# Substitutions in a minibinder against a Hydrotalea DUF1573 domain-containing protein

Target, the DUF1573 domain-containing protein from Hydrotalea (possibly one domain of it): MNKVKRNGSMLFAAFLILLLGSCNNQSNKNPYENHLGIRPATIAQLDTTNYTTIQWQDTITHLGHLFYGDTILINYSFKNTGNGPLYLTEVRPGCGCTVADYPRNAILPGNSGILQAKYTTEGFPGPVKKYITVKSNTSNGIFHQLQFDATLSKDSLPHKNKIYIK

Starting design, an 84-residue minibinder: GVSMDKDANLIINFRGEEFRFNLEDSDDQFDFMDFLPDVSEEDARRIMREARREARKQGVDLDELFPFENDESTDEFIRQMFRQ

Co-folded model of the target and the binder:
């Protein structure tokens, strides 16, 4: 073997192979992980070119007639129908209800999640309609309106306060 | 009527009352989303169409919030909001 062969070309080729081998196109994972001091959901909301899509199973729940003093848990199921990680980036209940739970982490493509609202029947009898507004990193709408309705009746007889899951 | 100024203040005159939402403010964005289902689907559709036209007229960029290219896509957004 002739020692005058271009060993510099071999070093560049090996270095280039190492660079190619360290190129990580592992886009199947959540690309917003490991963000120091900034929530991944916040980054995902700003990254409008990589939005995904969401499909809610039902956005309206009819609770029917309810008695004063009950607690109702209402589930809203959704699915990530797009190709990127899905975040519910902000969730705000309207007056008179609360959000009991929702996924704070990414919902990966094809996976599902549940947002749970909590309604304690108090205040005046009669019709009620409540809303929960959801913000998400989704190209089929950044804002989504979930709702439930009921008719509150004051029981003329004592009853025990009950917890329902709808 | 619906109007918008250059600072993205949406002004809605509805049933003799004036409603104001700064659509660049996060709290007001949510208040606007709470306002829409409190009217009829027909009125919500009209308000959103007019808001979109007013935003374009004033050069206000709402594409981050409401990616509506035309009236049909705006109507579909409202229809989904009212769908069971």

All structures and binding effects described here are computed predictions, and none has been measured.

## M33→K

With M33→K, the predicted association of the binder with the target deteriorates. The substitution puts a positive charge in place of a hydrophobic side chain in helix 1. Neither the starting design nor the mutant can be placed reliably on the target, so contacts offer no explanation.

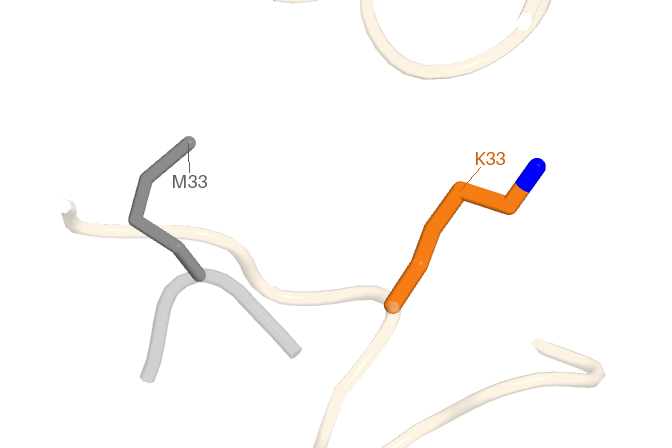
M33→K, with no target residue near enough to draw; close-ups show the old side chain in gray, the new one in orange and target residues in blue. These views use one predicted model apiece and draw its polar contacts as dashes; the discussion ignores those that don't recur across predictions.

## D27→W

The binder bearing D27→W is predicted to engage the target less tightly than the starting design does. A bulky aromatic ring replaces a small acid in helix 1, but the binding mode remains uncertain, and so does the cause.

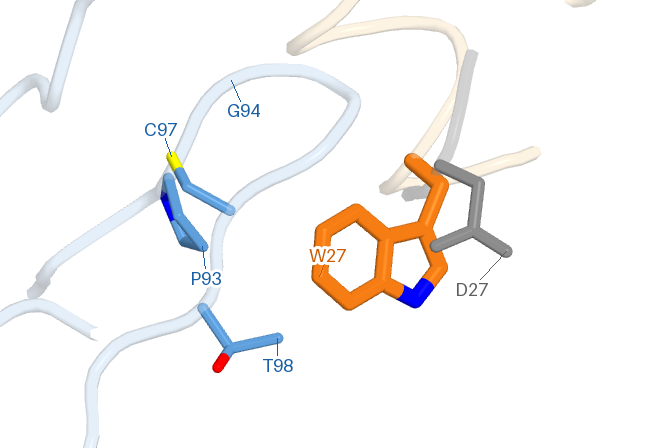
D27→W with target residues P93, G94, C97 and T98.

## Q84→L

Q84→L gives a worse binder in the prediction. Making the C-terminal loop residue hydrophobic yields no well-defined complex to interpret.

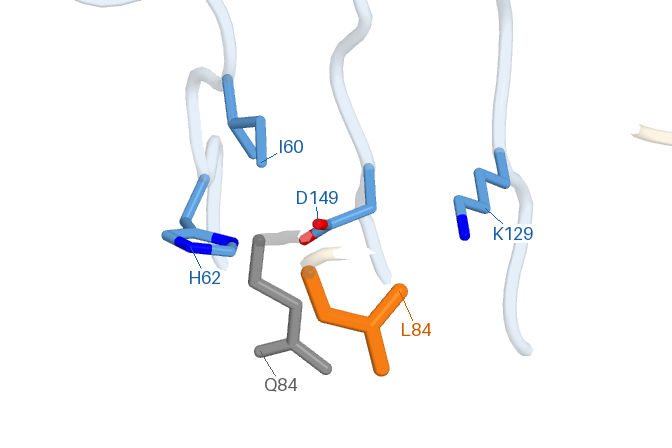
Q84→L with target residues I60, H62, K129 and D149.

## Q80→Y

Once Q80→Y is made, the modelled interaction with the target is undermined. An aromatic side chain in helix 4 also leaves the binder's placement unresolved. The starting sequence remains the working design.

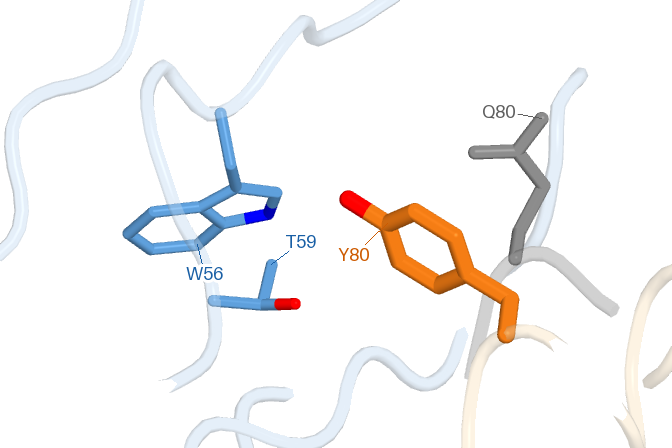
Q80→Y with target residues W56 and T59.

## P37→N

Our model estimates that P37→N boosts binding. A defined complex now appears, in which N37 of helix 1 lies against target Y131 and hydrogen-bonds to target Q145, both on strands. Asparagine offers a polar amide and restores the backbone NH that proline lacks, so both the new bond and a more regular helix may contribute. This mutant becomes the working design.

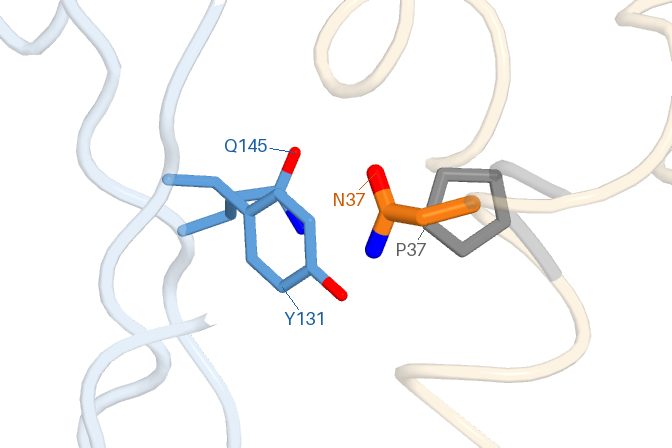
P37→N with target residues Y131 and Q145.

## N37→M

N37→M is expected to weaken binding. Methionine still rests on target Y131, but the hydrogen bond to target Q145 is gone. In addition, the backbone of binder Q80 loses its bond to target Q147, and binder R83 comes away from target I60. Since methionine also has a backbone NH, the amide side chain itself probably matters. N37 is retained.

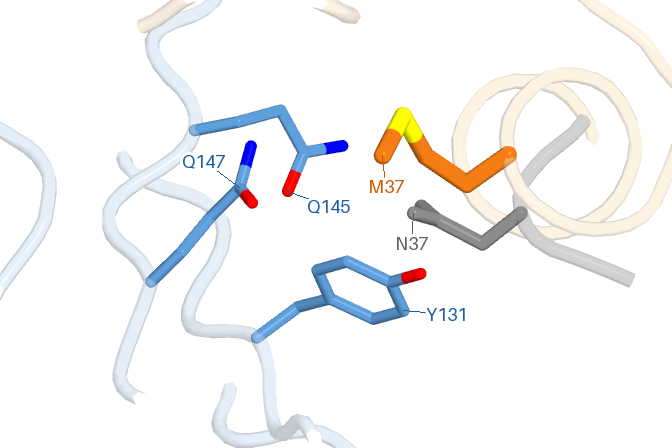
N37→M with target residues Y131, Q145 and Q147.

## F30→W

With F30→W, the predicted association deteriorates sharply. In the working design, F30 of helix 1 nestles among target E90, R92, T133, K135 and F143, whereas the mutant has no dependable binding mode. The site is probably lined by the target's phenyl ring and the aliphatic parts of its polar side chains, and the larger indole may not fit.

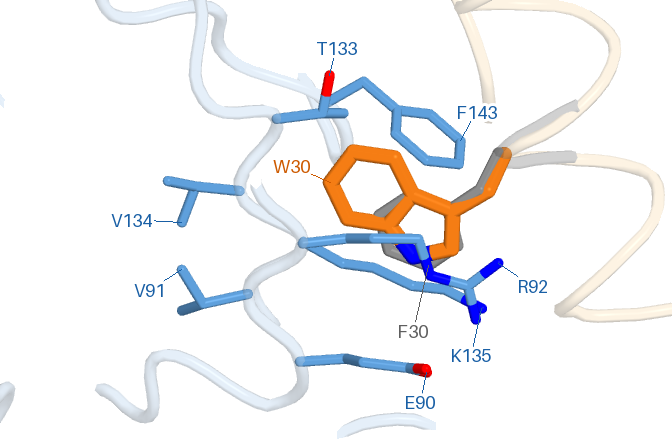
F30→W with target residues E90, V91, R92, T133, V134, K135 and F143.

## F30→H/M33→L/E64→I

The binder bearing F30→H/M33→L/E64→I is predicted to engage the target far less tightly than the working design does. Three sets of contacts are affected: the F30 site, the packing of binder M33 against target T133 and F143, and the hydrogen bond and packing of helix 3 residue E64 with target T48. The complex is no longer well defined, and this mutant alone cannot apportion the loss.

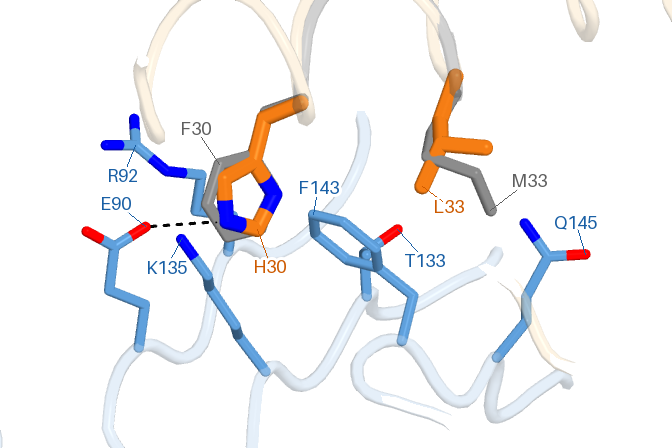
F30→H and M33→L with target residues E90, R92, T133, K135, F143 and Q145.

## D27→K

D27→K gives a worse binder in the prediction. Binder D27 forms a salt bridge with target R92, although it also sits near the like-charged target E90. Lysine only grazes R92, and the binder shifts. Binder D31 and D34 now pair with R92 and binder P67 meets target G141, but the bond from binder S26 to target K135 and the packing of binder L65 on target I142 are lost. Keeping the acid paired with R92 appears to be worth more than relieving repulsion from E90.

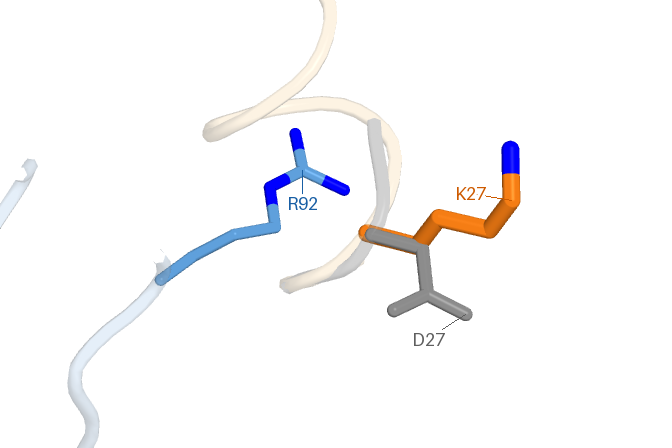
D27→K with target residue R92.

## F30→M

Once F30→M is made, the modelled interaction is severely undermined. The phenyl ring's contacts give way to an uncertain placement of the whole binder. Methionine is hydrophobic but flexible and lacks a flat face, which suggests that this site requires shape as well as hydrophobicity.

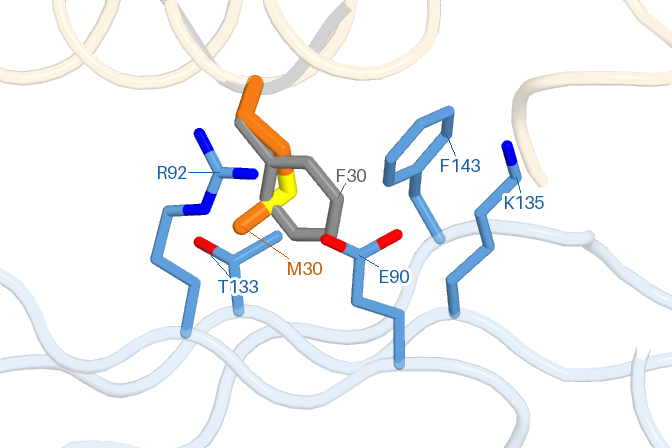
F30→M with target residues E90, R92, T133, K135 and F143.

## F30→H

Our model estimates that F30→H greatly diminishes binding. Histidine keeps a flat ring, but a smaller and more polar one, and no reliable complex forms. This substitution would therefore suffice to explain the triple mutant that contains it, leaving the effects of M33→L and E64→I unknown.

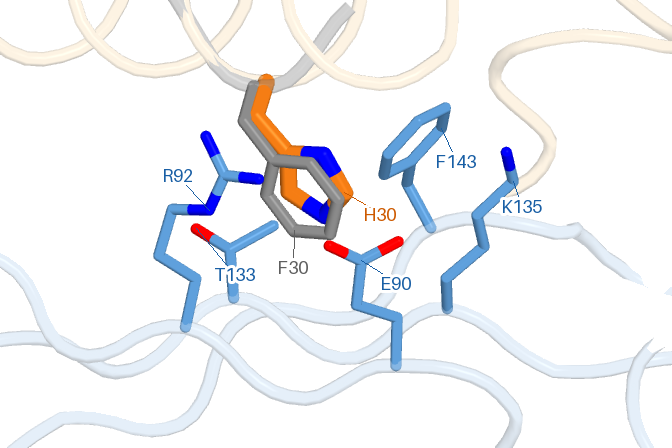
F30→H with target residues E90, R92, T133, K135 and F143.

## D27→E/F77→R/M81→L

D27→E/F77→R/M81→L is expected to weaken binding greatly. Beforehand, binder D27 pairs with target R92, and in helix 4, F77 brushes target F143 while M81 lies against target Q145 and bonds through its backbone to target K129 and Q147. The mutant cannot be positioned with confidence. A longer acid, a charge beside F143 or a branched side chain at 81 could each be responsible.

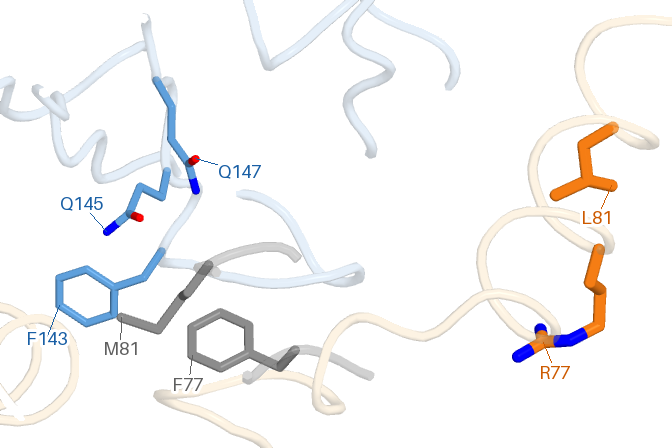
F77→R and M81→L with target residues F143, Q145 and Q147.

## D34→I

With D34→I, the predicted association deteriorates markedly. D34 in helix 1 hydrogen-bonds to target Y131, which the isoleucine side chain cannot do, and the binding mode becomes uncertain. The bond may help to fix the helix on the target's strands. The working design still carries only P37→N.

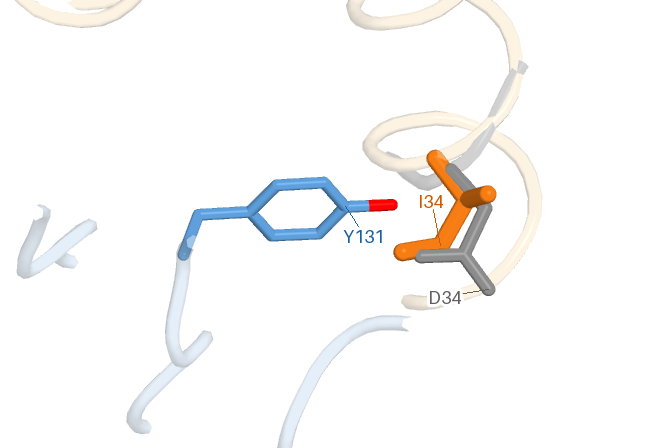
D34→I with target residue Y131.

## P67→A

The binder bearing P67→A is predicted to engage the target far more tightly than the working design does. P67, in the loop after helix 3, makes no persistent contact. Alanine settles against target loop residues S139 and G141 and forms a backbone-to-backbone hydrogen bond with G141.

As the binder shifts, its F66 packs against target I142 and bonds to that residue's backbone, and its F77 packs against target F143. Binder L65 gives up its contacts with both. Removing the proline ring frees an NH and relaxes the chain, which plausibly lets the two backbones pair. The substitution is carried forward.

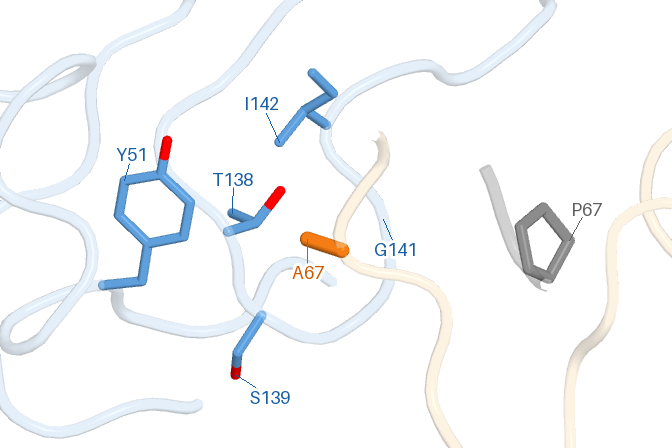
P67→A with target residues Y51, T138, S139, G141 and I142.

## N13→E/E64→A/D71→E

N13→E/E64→A/D71→E gives a better binder in the prediction. The positions lie in strand 2, helix 3 and helix 4, respectively, and none has a lasting target contact in either the working design or the mutant. The only gain is a hydrogen bond from the backbone of binder M81 to target K129. The effect may be indirect, for example through helix stability, and no single substitution can be credited. All three are kept.

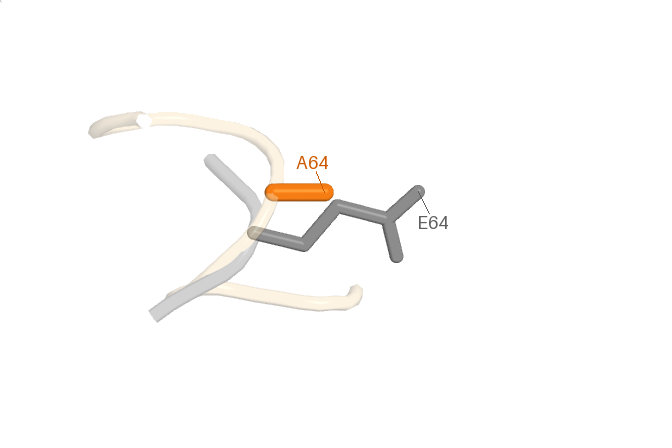
E64→A, with no target residue near enough to draw.

## D34→S

Once D34→S is made, the modelled interaction is strongly undermined. Serine touches target Y131 but does not reproduce the hydrogen bond, and the binder moves. Binder L65 now bonds to the backbone of target I142 and F143, while F66 loses its bond to I142. Binder F77 leaves target F143, and binder Q80 loses its backbone bond to target Q147. Taken with the isoleucine mutant, this suggests a need for the reach and accepting ability of the carboxylate, so D34 stays.

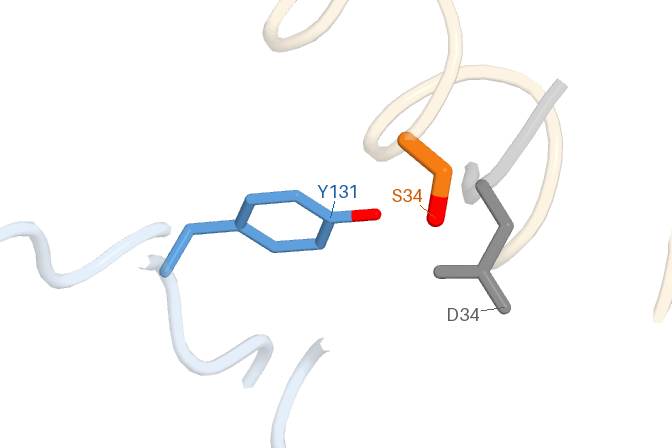
D34→S with target residue Y131.

## T74→V

Our model estimates that T74→V boosts binding. The substitution exchanges a hydroxyl for a methyl group in helix 4. Neither residue contacts the target consistently, so the interface does not explain the gain, though better packing within the binder is possible. The substitution is kept.

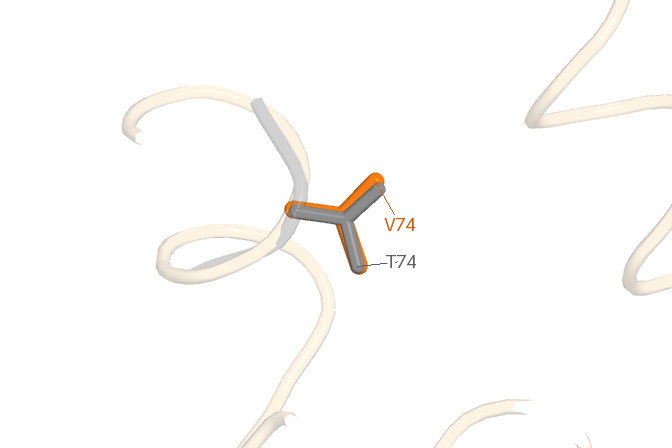
T74→V, with no target residue near enough to draw.

## Final design and the target's preferences

The best design carries N13→E/P37→N/E64→A/P67→A/D71→E/T74→V. It has a confidently modelled interface and is predicted to bind far better than the starting design.

Final sequence: GVSMDKDANLIIEFRGEEFRFNLEDSDDQFDFMDFLNDVSEEDARRIMREARREARKQGVDLDALFAFENEESVDEFIRQMFRQ

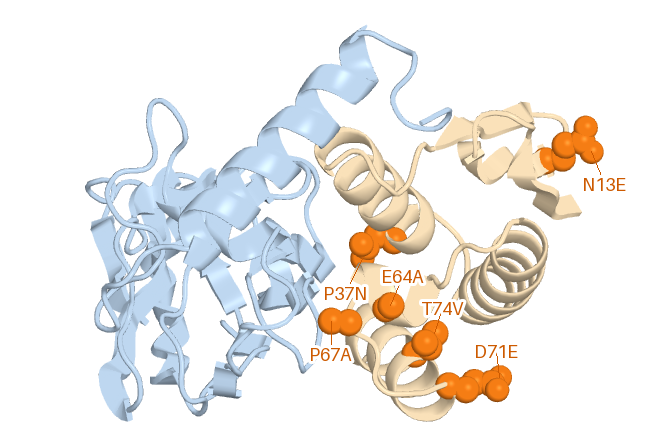
The final complex, with the target in pale blue, the binder in pale orange and side chains that differ from the start as orange spheres.

The predictions favor a helix laid across the target's strands, with phenylalanine at binder position 30 among target E90, R92, T133, K135 and F143. Larger, more flexible and more polar replacements all fare far worse. Binder Q29, M33, F66 and F77 also gather around target F143, although their preferred side chains are not established.

Around this center, the predictions favor specific polar partners: binder D27 for target R92, D34 for target Y131 and N37 for target Q145. Binder S26 adds hydrogen bonds to target E90 and K135, and Q29 adds another to K135. Lysine at 27, isoleucine or serine at 34, and methionine or proline at 37 are best avoided.

Backbone contacts complete the interface. Binder F66 and A67 pair with target I142 and G141, an arrangement that favors alanine over proline at 67. Near the binder's C terminus, the backbones of Q80 and M81 bond to target Q147, while R83 engages target T59, I60, K129 and Q147. Substitutions away from the interface can also improve predicted binding, for reasons the contacts leave open.